# Variants of a minibinder against a Panacea domain protein

The target was the antitoxin SocA-like Panacea domain-containing protein from Planctomycetia.

Target sequence: MSRQCVQGVTNYIVWDCHEAGSYITLAKLQKLLYFAQARHLAMHDEPLFAGRFEAWAHGPTLRSVHRRFEHFGWRSLDEFIPRPVLDPHTEQFLKTMLDELGEFDARHLEAMIHRDDAWLAAREGAPECVDGRWEGVISEDLMREVYRRRLDPEAAGV

Starting binder sequence: GLSPREKRLADFMNDVNDAFLEFLKGDIPEEEYREFIEYLEERLDEYLAKVDHEEDRRKARELVEKLKREAKKAYEEAKREREAEEGGGR

The two are predicted to dock like this:
Amino acid sequence: MSRQCVQGVTNYIVWDCHEAGSYITLAKLQKLLYFAQARHLAMHDEPLFAGRFEAWAHGPTLRSVHRRFEHFGWRSLDEFIPRPVLDPHTEQFLKTMLDELGEFDARHLEAMIHRDDAWLAAREGAPECVDGRWEGVISEDLMREVYRRRLDPEAAGV
Amino acid sequence: GLSPREKRLADFMNDVNDAFLEFLKGDIPEEEYREFIEYLEERLDEYLAKVDHEEDRRKARELVEKLKREAKKAYEEAKREREAEEGGGR
Repeated sequence: MSRQCVQGVTNYIVWDCHEAGSYITLAKLQKLLYFAQARHLAMHDEPLFAGRFEAWAHGPTLRSVHRRFEHFGWRSLDEFIPRPVLDPHTEQFLKTMLDELGEFDARHLEAMIHRDDAWLAAREGAPECVDGRWEGVISEDLMREVYRRRLDPEAAGV
Repeated sequence: GLSPREKRLADFMNDVNDAFLEFLKGDIPEEEYREFIEYLEERLDEYLAKVDHEEDRRKARELVEKLKREAKKAYEEAKREREAEEGGGR
């Protein structure tokens, strides 16, 4: 099973939101990337992409994605992004996830993160600094465990 | 699911609320405050150009007016804090 490039997954999410007429921000993109990784770990026991999420105060953060888009600040990612080429597994996985999560408002997504034991564990010892950055790395093992409980097929079944 | 109309309103509200939460995280200099107000007005205009449903248009306007008031309050608070820090020297 090949891992996808983080930038390709990023491009798909932004492209899909733009096709739906939505104006995604960097903050929302970071949360969706985290959910993609956590759900993939939970469902397939492997990461979707290589990347270390840091437990920043406002949510899990990939530094490479932050550096790419931080100049937008609070603005939507108003950049043309063509549909990326992804393997069929990754594309179907992302499409399904975005159909399930794409309409959540920012407060609901943030609340899901703030109750996330994997994020909470990585926050331990974090200072109350101005920009909310924190180098604590969110454990993939904990992400898998937390999201397996949240995605329990028996709870989702008829 | 949401009907297409309900989805358009939810997307609009989510998009502007998300931008607002990010705006609040910065130090909110005057230029960023002015740009945020303009952003809200532009997004509202775009929404209203595509949507005829009067109740949804009313909800979109109400949210933008609420966010403009909250942004102004946050800007004024941030400005007072900056002036207090700068005034410590002279």

All structures and binding outcomes were computed, not measured, and reflect a model's assessment of the interface.

## L21D and E35A

With L21D and E35A, predicted affinity rose sharply, and this design became the parent sequence. On binder helix 1, Leu21 had only grazed the target, whereas Asp21 formed a salt bridge with target Arg107. On helix 2, Ala35 gave up the glutamate's salt bridge to target Arg75 but still touched neighbouring Trp74. The new charge pair may have outweighed the lost one, although neither swap was tested alone.

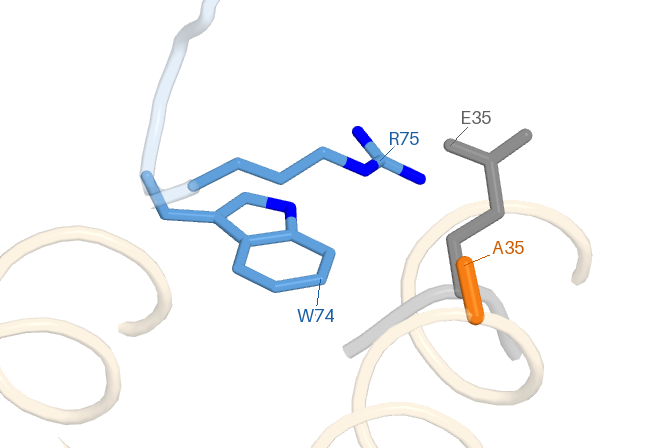
E35A beside target Trp74 and Arg75, with the old side chain gray, the new one orange and target residues blue. Here and below, any dashes link polar atoms that lie close in one sampled model; the text counts only contacts that most of the models share.

## E22F

The E22F design was predicted to bind far worse and was discarded. Binder Glu22 had rested against target Ala27 and Trp74; with phenylalanine there, the binder could not be placed reliably. A rigid ring may fit poorly where a flexible, polar side chain had lain.

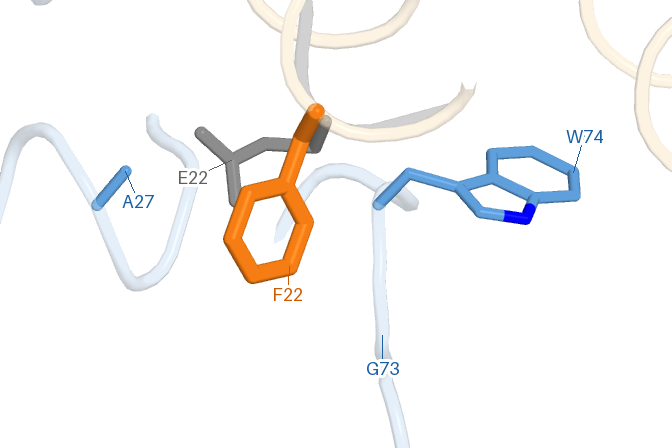
E22F with target Ala27, Gly73 and Trp74.

## K25R

K25R left predicted affinity about the same, so the parent sequence kept Lys25. Arginine preserved the contact with target His58, adding a hydrogen bond to it and a salt bridge to target Glu110. It also approached the target's positive Lys31, which perhaps offset those gains.

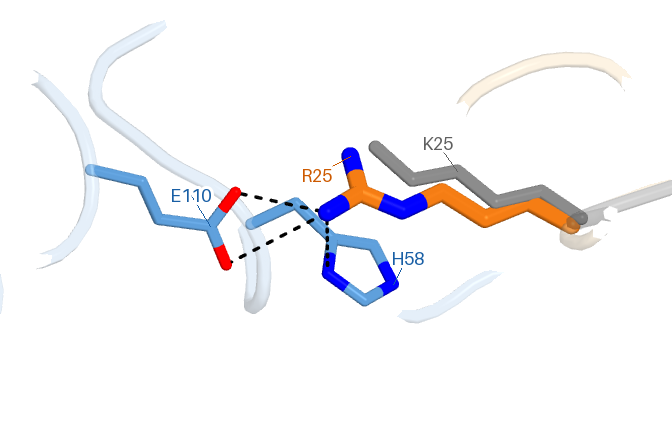
K25R with target His58 and Glu110.

## K25L and A35Q

Together, K25L and A35Q lowered predicted affinity steeply and were dropped. Binder Lys25 and Ala35 had touched target His58 and Trp74, respectively. The variant gave no dependable complex, so the cost of removing a charge could not be separated from that of lengthening a small side chain.

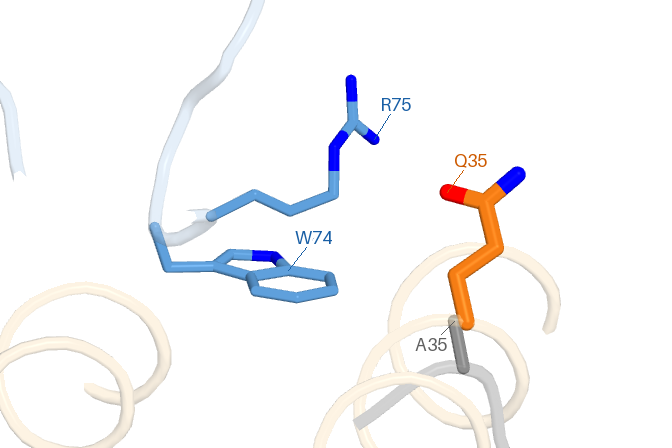
A35Q with target Trp74 and Arg75.

## R43E

The charge reversal R43E was predicted to bind worse and was not kept. Arg43, on binder helix 2, had lain against target Tyr23. Glutamate found no lasting partner and the binder sat differently, possibly because an aromatic ring accommodates a long, positive side chain better than a carboxylate.

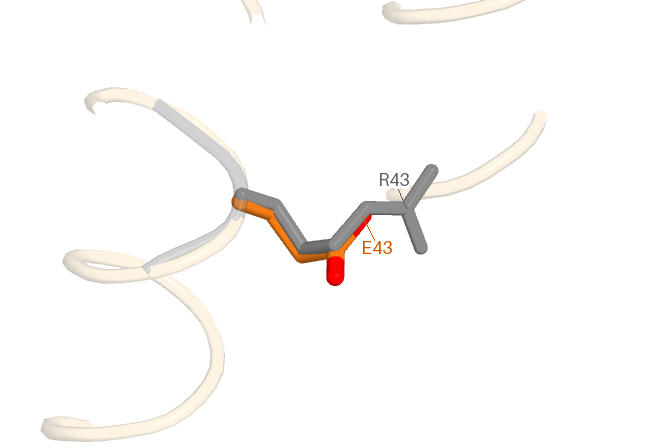
R43E, with the old binder laid onto the new pose.

## D18S, A19N and E70D

The design carrying D18S, A19N and E70D was predicted to bind better and became the parent sequence. Binder Ala19 had scarcely reached the target, but Asn19 hydrogen-bonded to target Ser76 and the Trp74 backbone. Binder Ser18 lost the aspartate's bond to the target Ala106 backbone, along with its closeness to negatively charged Asp105. Position 70, on binder helix 3, made no stable contact either way. The asparagine's bonds offered a plausible explanation, though its effect was not isolated.

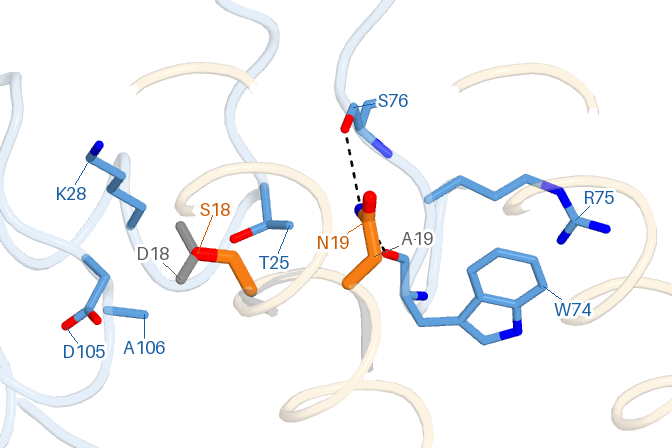
D18S and A19N with target residues including Trp74, Ser76, Asp105 and Ala106.

## E22A, E32D and Y39F

After E22A, E32D and Y39F, predicted affinity fell sharply, and the parent sequence stood. Binder Glu22 had touched target Thr25, Ala27 and Trp74, while binder Glu32 and Tyr39 had hydrogen-bonded to target Trp74 and Ser76, respectively. No reliable arrangement emerged. Shortening both glutamates and deleting the tyrosine hydroxyl may have removed too much support around this target loop.

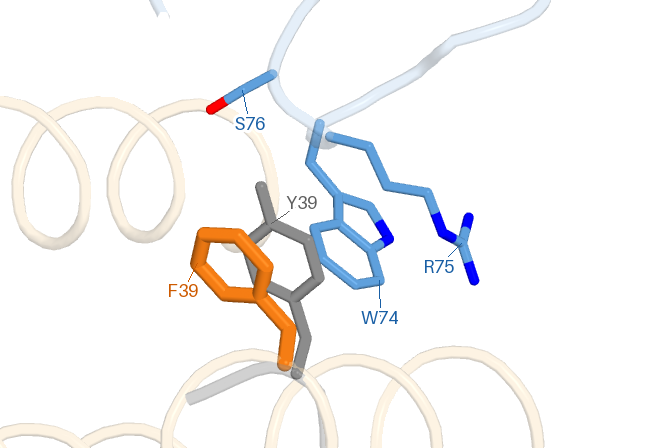
Y39F laid onto the earlier design's pose, with target Trp74, Arg75 and Ser76.

## D11N, D15N and N19S

D11N, D15N and N19S made little difference to predicted binding and were not carried forward. Binder Asn15 lost the aspartate's hydrogen bonds to target Ser22 and the Tyr23 backbone, and binder Ser19 held the target Trp74 backbone but not Ser76. New bonds may have compensated: a backbone hydrogen bond between binder Asn11 and target Ser22, and a bond from binder Ser18 to target Thr25.

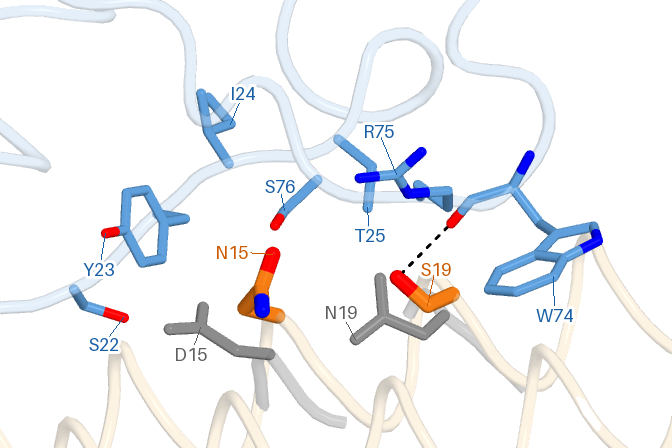
D15N and N19S with target residues including Ser22, Tyr23, Trp74 and Ser76.

## D11E and K25F

Pairing D11E with K25F lowered predicted affinity, and both were set aside. Binder Asp11 had touched target Ser22, and binder Lys25 had touched target His58. Neither the longer acid nor the aromatic ring kept a steady contact, and the binder changed position; either swap could have been responsible.

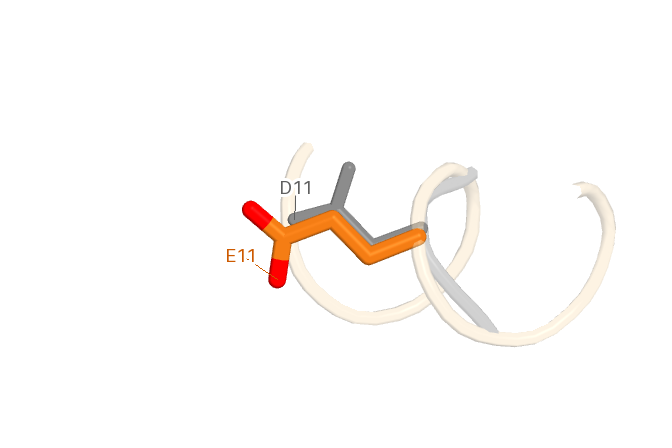
D11E, with the old binder superimposed on the new pose.

## A10R

A10R alone raised predicted affinity and entered the parent sequence. Ala10, on binder helix 1, had made no consistent contact. Arginine reached a target loop, hydrogen-bonding to the Gly102 backbone and lying against Glu103. Its length and positive charge probably suited this acidic stretch.

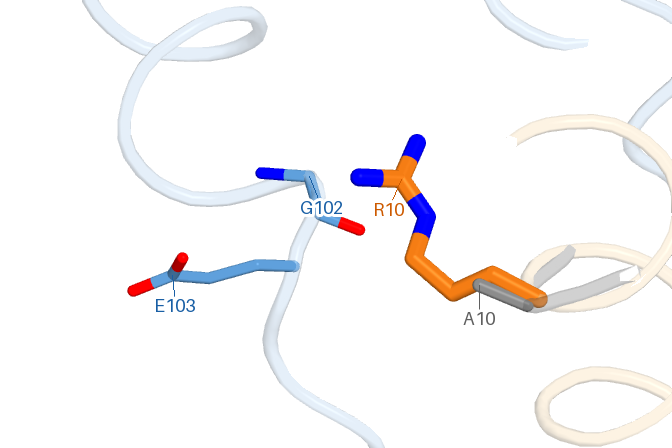
A10R with target Gly102 and Glu103.

## N19A and D21L

The reversions N19A and D21L gave a design predicted to bind far worse, which was rejected. Binder Ala19 touched target Trp74 but lacked the asparagine's hydrogen bonds, and binder Leu21 could not form the salt bridge with target Arg107. Binder Asp15 also lost its bonds to target Ser22 and Tyr23. Nonpolar contact appeared to be a poor substitute for this polar network.

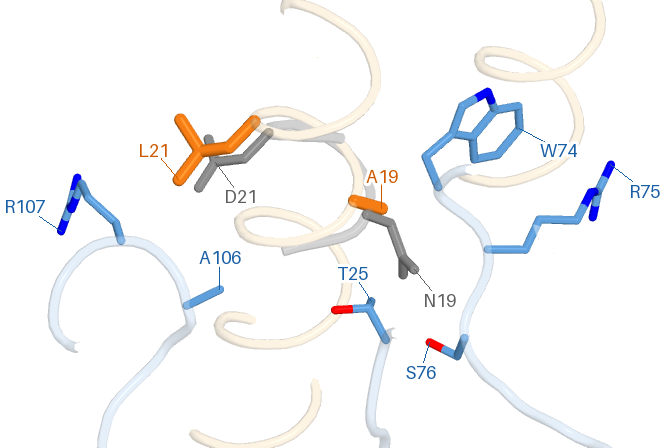
N19A and D21L with target residues including Trp74, Ser76 and Arg107.

## R10E, N14R and E22H

R10E, N14R and E22H brought a large fall in predicted affinity and were not retained. The binder shifted, and its positions 10 and 14 lost contact with target Glu103 and Asp105. Binder His22 kept only target Trp74 among the glutamate's partners. Repulsion between binder Glu10 and target Glu103 may have contributed.

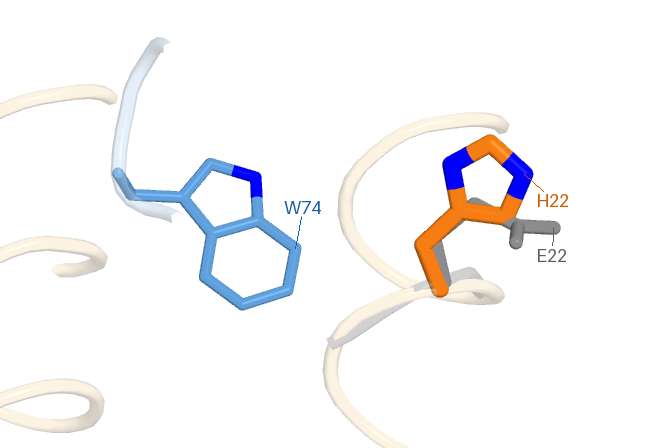
E22H with target Trp74, the old binder laid onto the new pose.

## D15N, F23L and Y39G

With D15N, F23L and Y39G, the binder was predicted to bind much worse, leaving the parent sequence unchanged. Binder Leu23 still met target Trp74, and binder Asn15 traded bonds to target Ser22 and Tyr23 for one to Ser76. Binder Gly39 lost all the tyrosine's contacts with target Trp74, Arg75 and Ser76. Glycine also tends to destabilize helices, making Y39G the likeliest cause, though an unproven one.

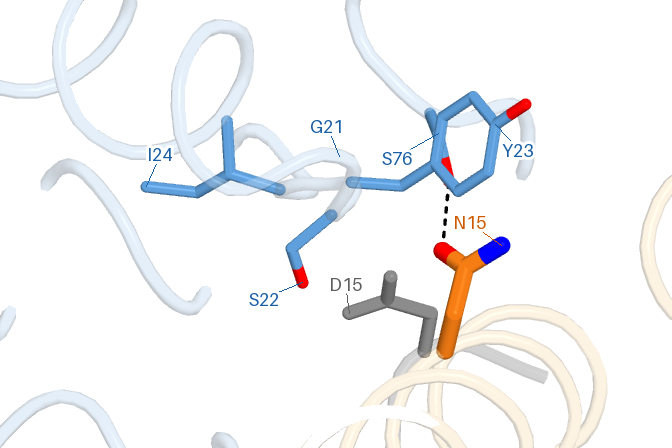
D15N with target residues including Ser22, Tyr23 and Ser76.

## K25T and A35V

K25T with A35V sent predicted affinity sharply down, and neither was kept. No trustworthy complex remained to show what became of the contacts with target His58, Trp74 and Arg75. Threonine and valine both branch near the backbone, which may have suited these helical sites poorly.

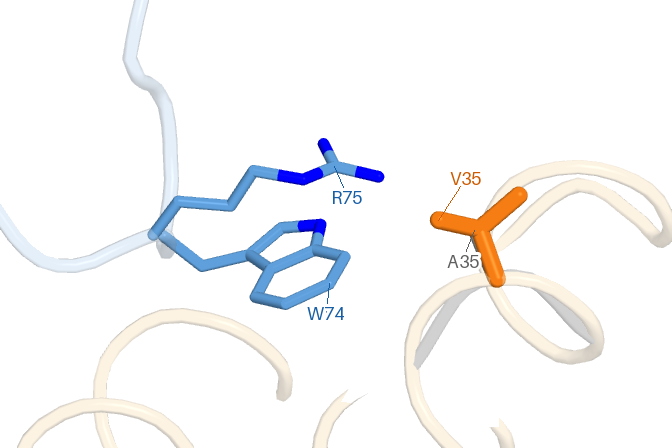
A35V laid onto the earlier design's pose, with target Trp74 and Arg75.

## N14T and K25T

The N14T and K25T design was predicted to bind far worse and was dropped. The binder sat differently, with its Thr14 no longer against target Asp105 and its Thr25 away from target His58. Every design lacking a long, positive residue at binder position 25 had fared worse, although each also carried another swap.

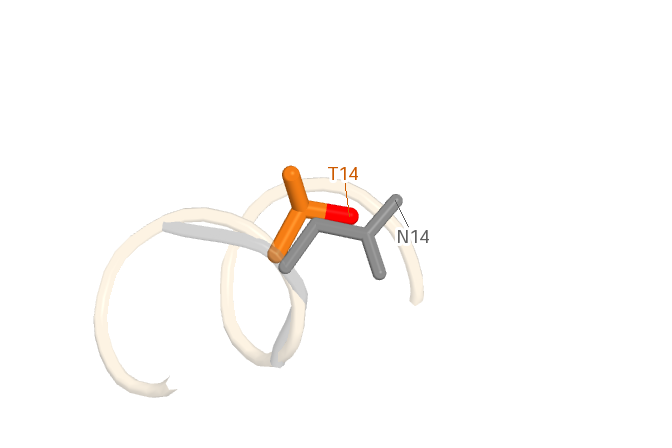
N14T, with the old binder overlaid on the new pose.

## D11R, D15V and N19Y

Combining D11R, D15V and N19Y greatly reduced predicted affinity, so the parent sequence stayed. The binder could not be positioned with confidence. Valine could not reproduce binder Asp15's hydrogen bonds to target Ser22 and Tyr23, and tyrosine may have been too bulky beside target Trp74 and Ser76.

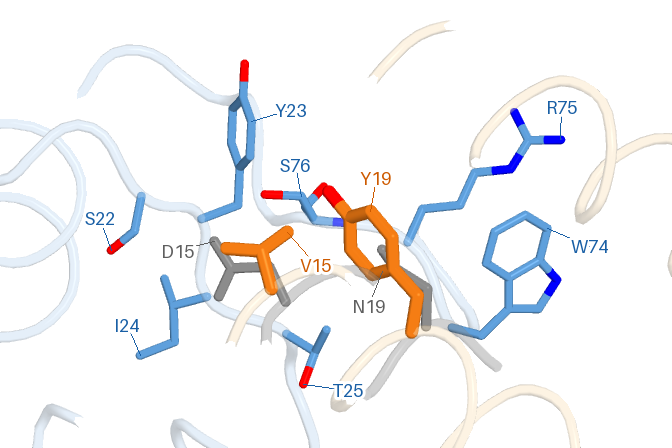
N19Y and D15V with target residues including Ser22, Tyr23, Trp74 and Ser76.

## D11N and S18D

D11N and S18D raised predicted affinity and joined the parent sequence. Binder Asn11 stayed against target Ser22 and added a hydrogen bond to the Ala20 backbone. The restored binder Asp18 bonded to the target Ala106 backbone, and binder Asn14 gained a bond to the target Glu103 backbone. Together, these apparently outweighed any repulsion between binder Asp18 and target Asp105.

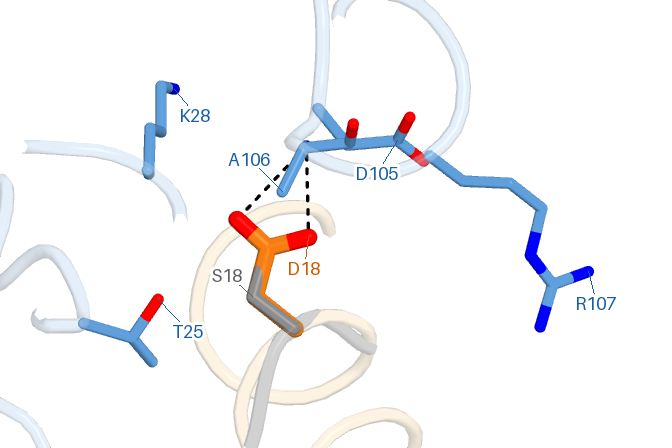
S18D with target residues including Thr25, Asp105 and Ala106.

## R10Y and E22Q

Under R10Y and E22Q, predicted affinity fell, and the swaps were discarded. Binder Tyr10 bonded to the target Glu103 backbone but offered no positive charge, while binder Gln22 kept target Ala27 and Trp74 and lost Thr25. Binder Asn14 also lost its bond to target Glu103. Either swap might explain the decline.

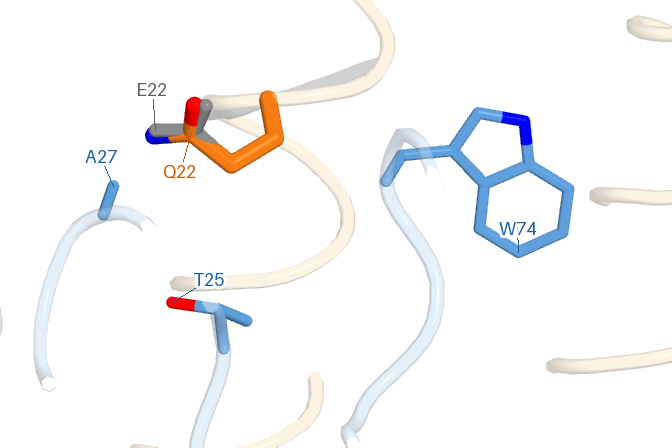
E22Q with target Thr25, Ala27 and Trp74.

## The design with A10R, D11N, A19N, L21D, E35A and E70D

The best design overall was the parent sequence left by D11N and S18D. It had a confidently modelled interface and was predicted to bind far better than the start.

Final sequence: GLSPREKRLRNFMNDVNDNFDEFLKGDIPEEEYRAFIEYLEERLDEYLAKVDHEEDRRKARELVEKLKRDAKKAYEEAKREREAEEGGGR

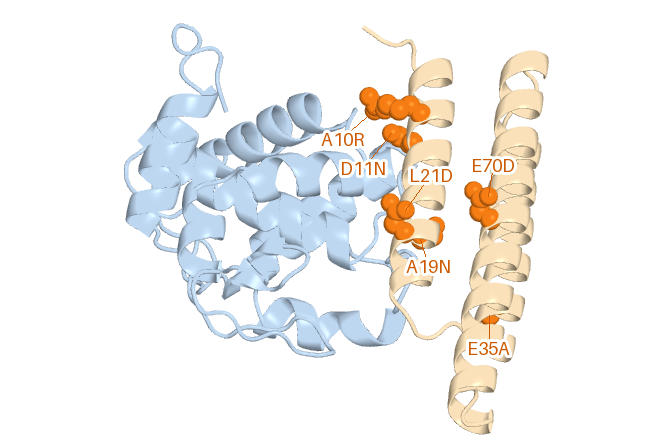
The whole final complex, with the target pale blue, the binder pale orange and side chains that differ from the start as orange spheres.

The predictions favored a largely polar face on binder helix 1. Binder Arg10 lay against target Glu103, and binder Asp21 paired with target Arg107. Between them, the binder's short Asn11, Asn14, Asp15, Asp18 and Asn19 hydrogen-bonded to the target backbone at Ala20, Glu103, Tyr23, Ala106 and Trp74, respectively. Lysine or arginine at binder position 25 suited target His58.

They also favored surrounding target Trp74 with the binder's aromatic Phe23, Phe36 and Tyr39, acidic Glu22 and Glu32, and small Ala35. Binder Tyr39 additionally bonded to target Ser76, and binder Arg43 rested on target Tyr23.

Single swaps argued against phenylalanine at binder position 22 and glutamate at 43. Less directly, combined swaps argued against removing the positive charge at 10 or 25, placing nonpolar or bulky residues at 15, 19 or 21, enlarging Ala35, or replacing Tyr39.